The target is the bacterial antitoxin TumA: MRKQTIQYTSPLDALVAVAKRLSVYEQEQKMDSEEFFDKYNRGLLADDARFIEWANDYRHYLALHQELEQRLN

The starting binder is a nanobody, numbered sequentially along its chain: QVQLQESGGGLVQAGGSLRLSCAASGTLLILYNTGWYRQAPGKEREFVATITVFGRTHYADSVKGRFTISRDNAKNTVYLQMNSLKPEDTAVYYCAVFRGGSREASDSNAYWGQGTQVTVSS

Predicted complex (target, then binder):
């Protein structure tokens, strides 16, 4: 299930889905996504394909958050 | 505008419990990290607990095992369940919301509530 492509009907549905995946990564690695993303971009983490997925989901979350924040004002 | 309203404070005897609420309007709490902070007279405001936008919780050492932060997205409200209260927990408690890219709330990055007084008597 985790590697399935997910279709989103609205930005809010997409945000909820990506936030849920981020929560799972955080529990597995015992690390906040913000800390993870900083270390990932600085090259401080081991080479692991799951970190690529985590980083992509975090970038997606940031984009969705910005879009929704602007729309909700 | 984002607005935060704390409630649930009051006077309680040591060993007692209180549940604080932070109800938000003008935004959705699922978009932010939410934290509880407290300030006793003559002291600097200190961190109590946070729940990240992704649901991960963090606590100050002084409250670990006694306090629990939670979020109810349907009610757009964050709670702080405070058990086994001690006189040193006496303070004004503030909730704050801040973006997920920050680890802690500040005056420049967060929306703050007006606070609710908690007084724990011995």
């Amino acid at each position: 299930m985790r590697k399935q492509t997910i279709q989103y009907t609205s930005p809010l549905d997409a945000l909820v889905a990506v936030a849920k995946r981020l929560s799972v990564y955080e529990q597995e690695q015992k690390m906040d996504s913000e800390e993870f993303f900083d270390k990932y971009n600085r090259g401080l983490l081991a080479d692991d394909a799951r970190f690529i997925e985590w980083a992509n989901d975090y970038r997606h979350y940031l984009a969705l958050h910005q879009e929704l924040e602007q729309r909700l004002n | 505008q984002v607005q935060l309203q704390e409630s649930g404070g009051g006077l309680v005897q040591a060993g007692g419990s209180l549940r604080l609420s932070c109800a938000a309007s003008g935004t959705l709490l699922i978009l932010y990290n939410t934290g509880w902070y407290r300030q006793a007279p003559g002291k600097e405001r200190e961190f109590v607990a946070t729940i990240t936008v992704f649901g991960r919780t963090h606590y100050a050492d002084s409250v670990k095992g006694r306090f629990t932060i939670s979020r109810d997205n349907a009610k757009n409200t964050v709670y702080l369940q405070m058990n086994s209260l001690k006189p040193e927990d006496t303070a004004v408690y503030y909730c704050a919301v801040f973006r997920g890219g920050s680890r802690e709330a500040s005056d420049s990055n967060a929306y703050w509530g007006q606070g609710t007084q908690v007084t724990v008597s011995s």

All structures and binding effects here are model predictions, so experiments might show something different.

## Mutant 1: L31Y/R56Y

The binder's Leu31, in CDR1, rests against target His65 and Leu68 and makes a backbone hydrogen bond to His65. Its Arg56, in CDR2, contacts target Glu26 and Lys30 and forms a salt bridge with Asp32. What happens when both become tyrosine?

Result: The mutant ranks lower, and the starting design remains the incumbent. No reliable placement emerges. Crowding at 31 or lost charge at 56 could be responsible.

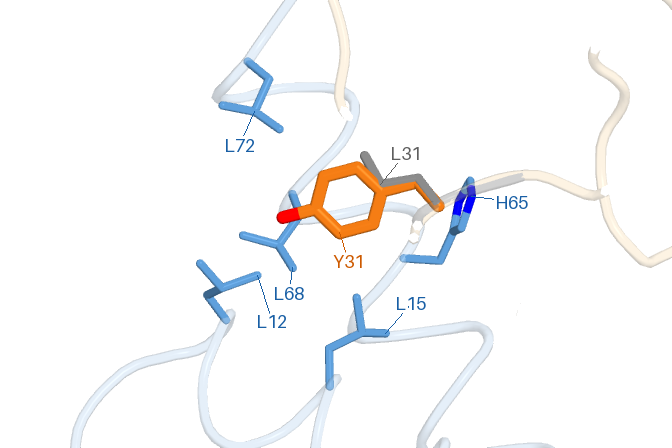
L31Y, overlaid on the earlier pose near target Leu15, His65 and Leu68, with the old side chain gray, the new one orange and target residues blue. These views use one predicted model apiece and draw its polar contacts as dashes; the discussion ignores those that don't recur across predictions.

## Mutant 2: T52N

The binder's Thr52, in CDR2, only grazes target Glu26 and Asp32. How does asparagine compare?

Result: The edit is computed to be favorable and is kept. Asn52 hydrogen-bonds to both acidic residues, probably because its amide reaches farther than threonine's hydroxyl.

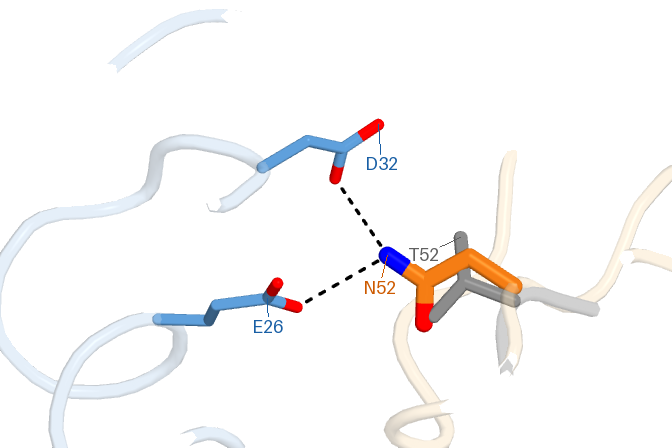
T52N with target Glu26 and Asp32.

## Mutant 3: L31I

Binder Leu31 lies against the target helix at His65 and Leu68. Does its isomer, isoleucine, behave differently?

Result: This mutant comes out ahead in the prediction and becomes the incumbent. Ile31 keeps those contacts and adds target Leu15 and Glu69, while the binder's Tyr32 settles against target His65 and Glu69. Some contacts elsewhere lapse, including the Asn52 bond to target Asp32. Branching nearer the backbone seems to suit this space between helices.

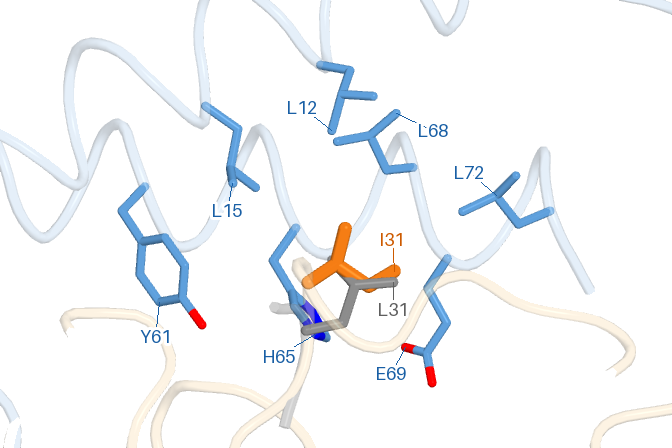
L31I among target Leu15, His65, Leu68 and Glu69.

## Mutant 4: G100P

The binder's Gly100, in CDR3, brushes target Glu34, Tyr58, Tyr61, Leu62 and His65. What does a proline ring do here?

Result: The edit is expected to reduce affinity and is dropped. Pro100 sits against target Tyr61, Leu62 and His65, but binder Arg99 loses contact with His65. In this loop sequence, proline's rigidity may cost more than its contacts return.

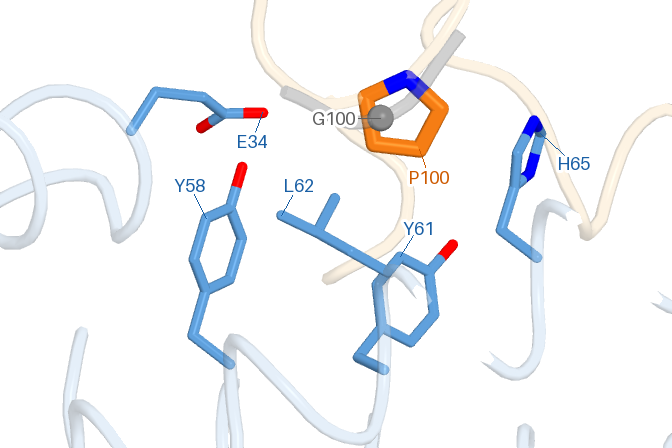
G100P beside target Tyr61, Leu62 and His65.

## Mutant 5: E104R

Binder Glu104, in CDR3, has no lasting contact with the target. Does reversing its charge matter?

Result: It ranks lower than the incumbent. Arg104 finds no partner either, and the binder's Arg103 loses its salt bridge to target Glu35. Adjacent positive charges may rearrange the loop.

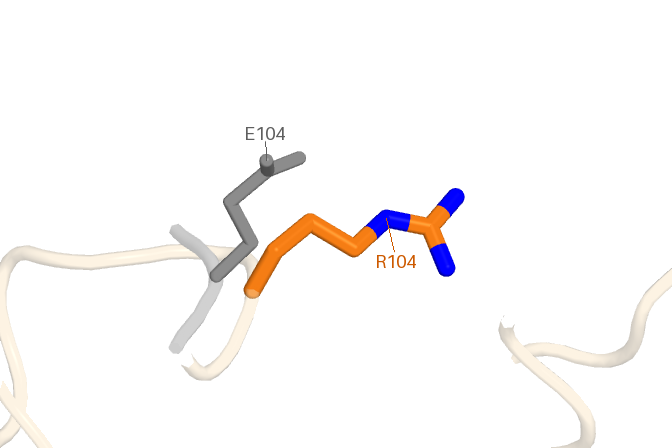
E104R, with no target residue close enough to draw.

## Mutant 6: Y32T

The binder's Tyr32, in CDR1, leans on target His65 and Glu69 and hydrogen-bonds to Glu69 and Asn73. Can threonine, which also has a hydroxyl, stand in?

Result: The mutant falls far behind in the prediction, and its position on the target is uncertain. Threonine probably lacks both the ring's surface and its reach.

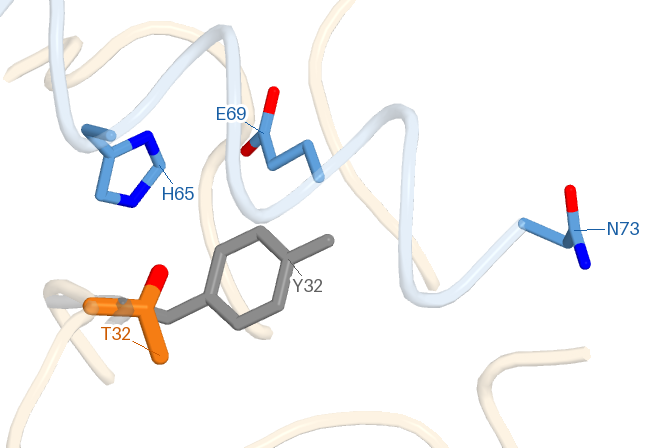
Y32T with target His65, Glu69 and Asn73.

## Mutant 7: G100P/E104R

Binder Gly100 skims the target around Tyr61, while Glu104 has no partner. How do these two edits behave together?

Result: The pair is computed to be unfavorable. Pro100 again meets target Tyr61, Leu62 and His65, and Arg104 stays unengaged. Binder Ile31 loses target Leu68, and Arg103 loses Glu34. Neither edit appears to compensate for the other.

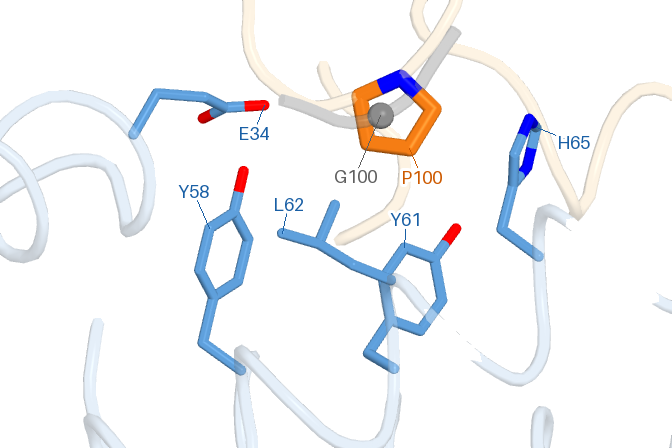
G100P from the double mutant, near target Tyr61, Leu62 and His65.

## Mutant 8: H58Y

The binder's His58, in CDR2, touches and hydrogen-bonds to target Asp32. What follows from a larger aromatic side chain?

Result: Predicted affinity drops, and the incumbent stays. Tyr58 makes no persistent contact, the binder shifts, and its Tyr32 loses the bond to target Asn73. Tyrosine may be too long to reproduce histidine's hydrogen bond.

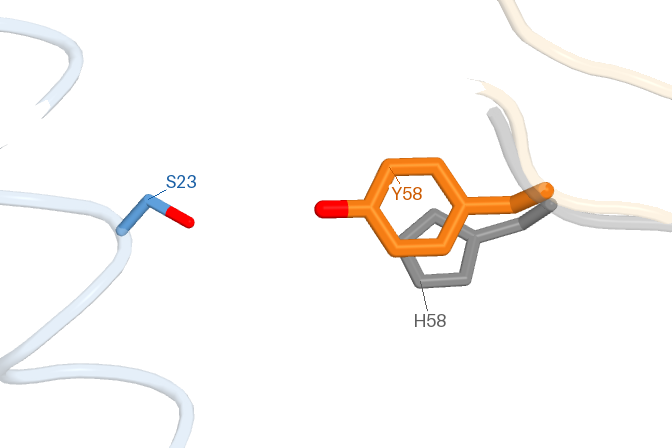
H58Y near target Ser23, with the old binder overlaid on the new pose.

## Mutant 9: V53I

Binder Val53, in CDR2, rests against target Tyr61. What difference does one more carbon make?

Result: The mutant ranks far lower. Ile53 still touches Tyr61, and little changes elsewhere, so the contacts do not explain the size of the drop. A tight space is one possibility.

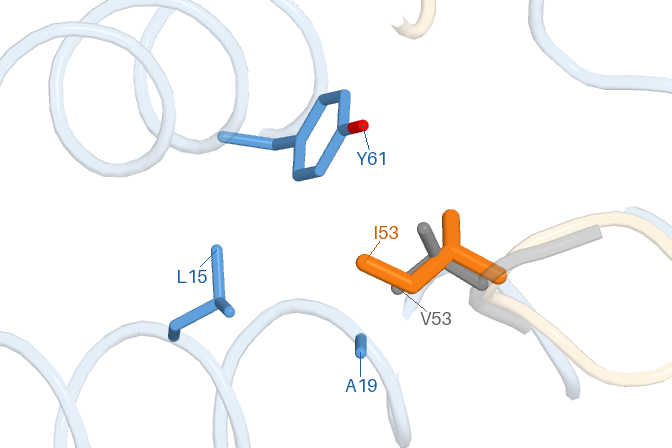
V53I with target Leu15, Ala19 and Tyr61.

## Mutant 10: G100P/G101K

Next to the lightly engaged Gly100, the binder's Gly101 makes a backbone hydrogen bond to target Tyr58. What if both glycines are replaced?

Result: This combination comes out behind in the prediction. Pro100 takes over the bond to Tyr58 and Lys101 meets target Leu62, but binder Thr27, Ile31 and Arg56 each give up an interaction. The local gains may be offset by those losses.

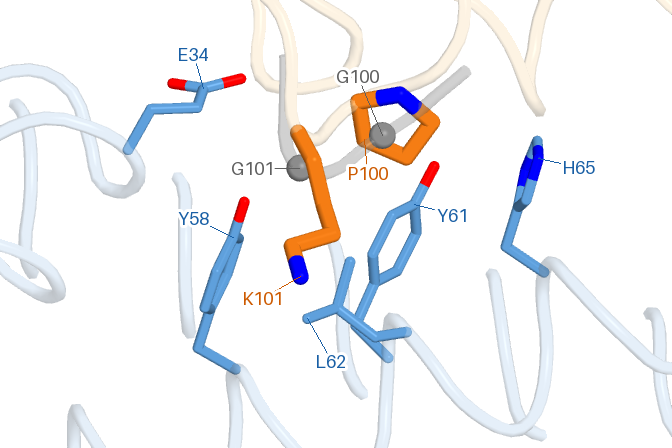
G100P/G101K beside target Tyr58, Tyr61, Leu62 and His65.

## Mutant 11: I31Q

Binder Ile31 nestles among target Leu15, His65, Leu68 and Glu69. How does polar glutamine fare?

Result: A large loss of affinity is expected. The binder adopts a different pose, with Gln31 at target Ala14 and His60. An amide is probably a poor match for the original leucine-lined site.

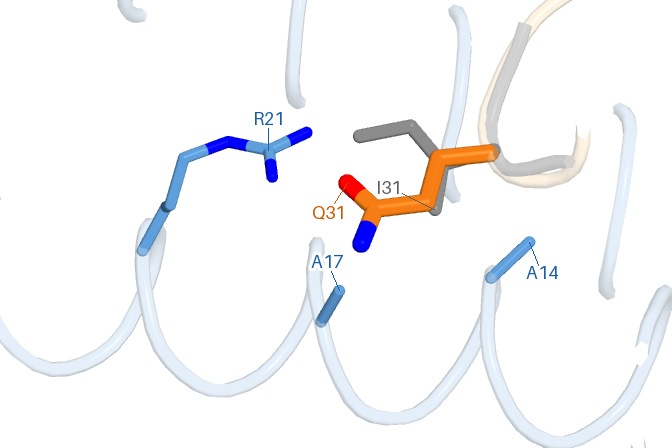
I31Q near target Ala14, Ala17 and Arg21, with the old binder overlaid on the new pose.

## Mutant 12: R56H/Y111P

Binder Arg56 lies along target Glu26, Lys30 and Met31 and pairs with Asp32. Tyr111, in CDR3, only glances off target Glu69 and Asn73. What do histidine and proline do in their places?

Result: The edits are computed to be strongly unfavorable, and no dependable binding mode appears. Histidine lacks arginine's reach and reliable charge, while proline could distort the base of CDR3. Their effects cannot be separated.

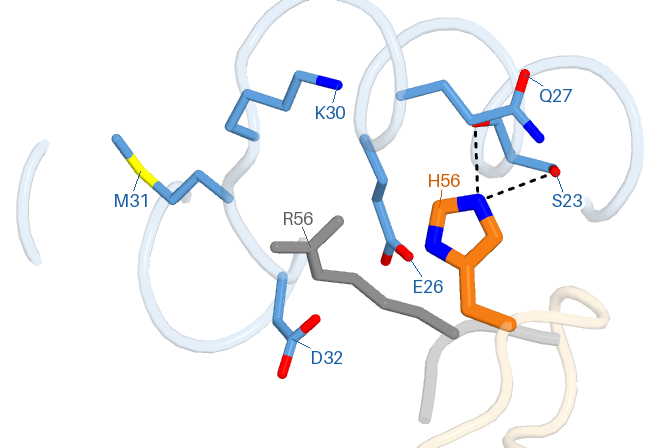
R56H with target Glu26, Lys30, Met31 and Asp32.

## Mutant 13: Y32D

The binder's Tyr32 engages target His65, Glu69 and Asn73. Would aspartate serve?

Result: It ranks far below the incumbent, with no trustworthy pose. As with threonine, losing the ring is a likely cause, and repulsion from target Glu69 may add to it.

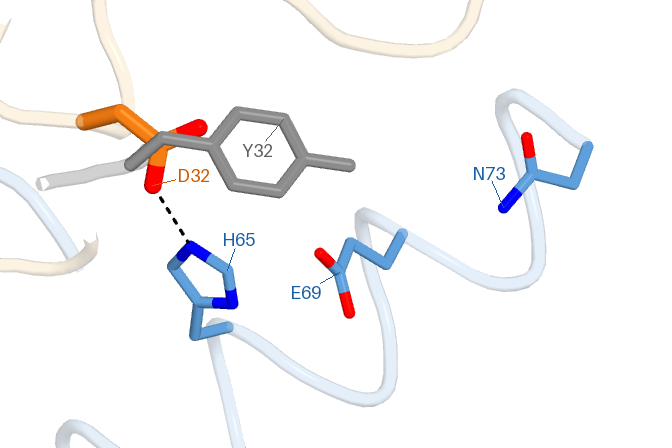
Y32D with target His65, Glu69 and Asn73.

## Mutant 14: I31L/R99M

Binder Ile31 spans target Leu15 to Glu69, and Arg99, in CDR3, touches His65 and forms a salt bridge with Glu69. What comes of restoring leucine and introducing methionine?

Result: The prediction puts this mutant behind. Leu31 gives up target Leu15 and Glu69, and Met99 touches only His65. Leucine already trails isoleucine in Mutant 3, so any cost of the lost salt bridge is unclear.

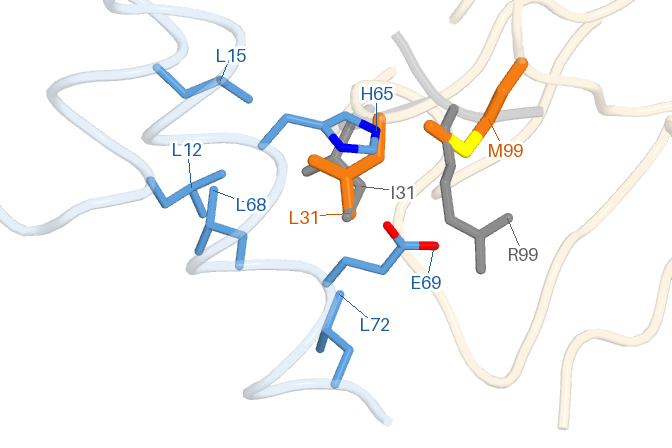
I31L/R99M near target Leu15, His65, Leu68 and Glu69.

## Mutant 15: T27Q

The binder's Thr27, in CDR1, hydrogen-bonds to target Asn73. Does a longer polar side chain change things?

Result: The edit is computed to be unfavorable. Gln27 keeps the bond, but binder Tyr32 loses target His65 and Asn73. The extra length may nudge CDR1 out of place.

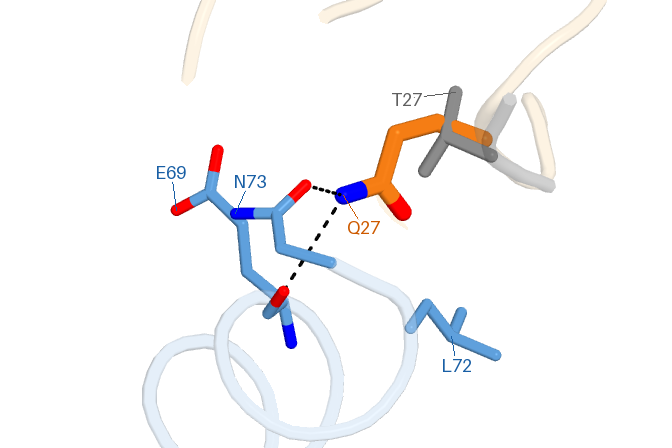
T27Q with target Glu69, Leu72 and Asn73.

## Mutant 16: R103Q

Binder Arg103, in CDR3, lies against target Glu34 and Glu35, forming a salt bridge with the latter. What if it becomes neutral glutamine?

Result: Affinity is expected to fall. Gln103 holds no steady partner, the pose shifts, and CDR1 loses contacts with target Leu68, Leu72 and Asn73. The positive charge probably helps orient the binder on this acidic patch.

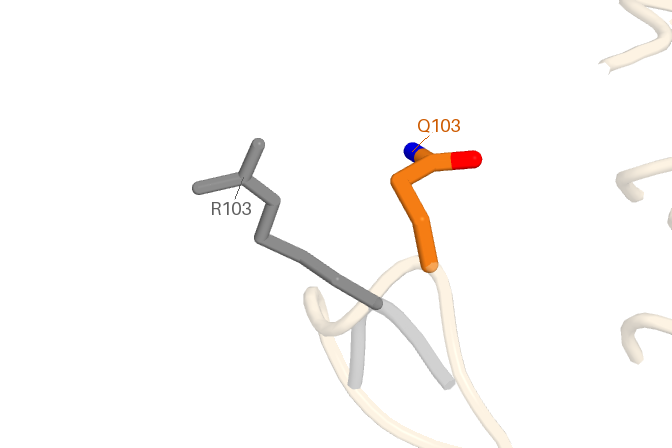
R103Q, with the old binder overlaid on the new pose and no target residue close enough to draw.

## Mutant 17: G101K/S102D

The binder's Gly101 bonds through its backbone to target Tyr58, and Ser102 just reaches target Glu34. How does a pair of opposite charges fare?

Result: The mutant ranks higher and is the new incumbent. Lys101 makes only faint contact and Asp102 nothing lasting. Binder Gly100 gains a backbone bond to target Tyr61 and Asn52 regains Asp32, although Arg103 loses its bridge to Glu35. The benefit may come from reshaping the loop, and neither edit can be credited alone.

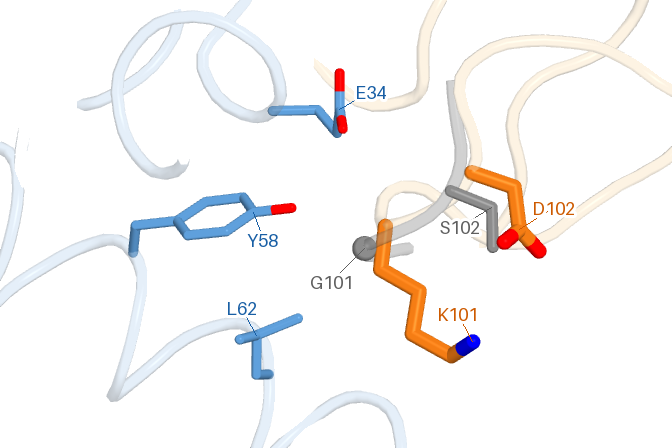
G101K/S102D near target Glu34, Tyr58 and Leu62.

## Mutant 18: T34V/G100P

Binder Thr34, in CDR1, makes no sustained target contact, while Gly100 now bonds to target Tyr61. What do valine and proline bring to this incumbent?

Result: The pair is expected to enhance affinity greatly, and both edits are kept. Pro100 rests against target Tyr61 and His65, and its backbone bonds to Tyr58. Val34 stays off the interface and might stabilize the binder internally. Every earlier proline mutant ranks below its incumbent, so the gain could reflect Val34, the altered CDR3 sequence, or both.

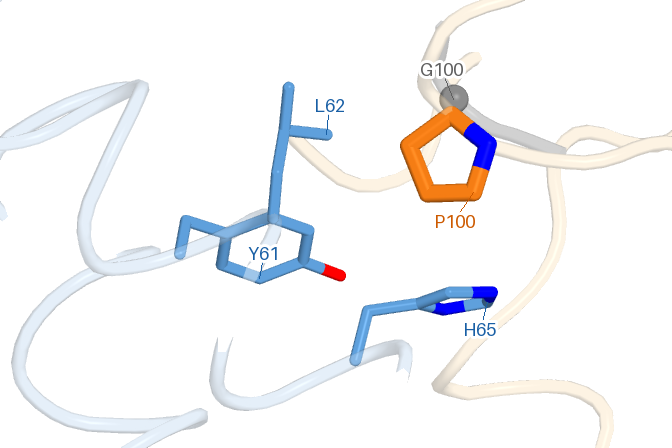
G100P with target Tyr61, Leu62 and His65.

## What the predictions favor

The best design carries L31I/T34V/T52N/G100P/G101K/S102D and ranks far above the start: QVQLQESGGGLVQAGGSLRLSCAASGTLLIIYNVGWYRQAPGKEREFVATINVFGRTHYADSVKGRFTISRDNAKNTVYLQMNSLKPEDTAVYYCAVFRPKDREASDSNAYWGQGTQVTVSS

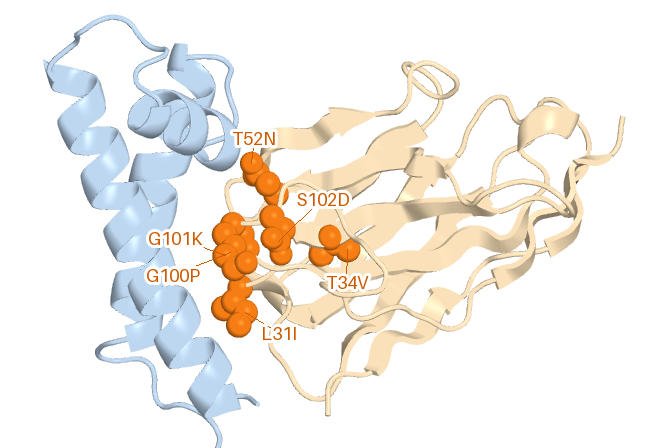
The final complex, with the target pale blue, the binder pale orange and side chains that differ from the start as orange spheres.

On TumA's helices, the predictions favor closely fitted nonpolar and aromatic side chains. Binder Ile31 sits between target Leu15 and His65, Tyr32 covers His65 and bonds to Glu69, and Val53 meets Tyr61. Binder Phe54, never varied, makes broad contact around target Ala19, Leu22, Tyr58 and Tyr61.

The target's acidic residues are matched by hydrogen-bond donors and positive charges. Binder Asn52 bonds to target Glu26, His58 and Arg56 engage Asp32, Arg99 pairs with Glu69, and Arg103 ends up bridging Glu34 and Asp38. Pro100 is favored only in the company of Val34, Lys101 and Asp102.

The predictions argue against glutamine at binder position 31, small polar residues at 32, longer side chains at 27, 53 and 58, removing the charge at 103 and reversing it at 104.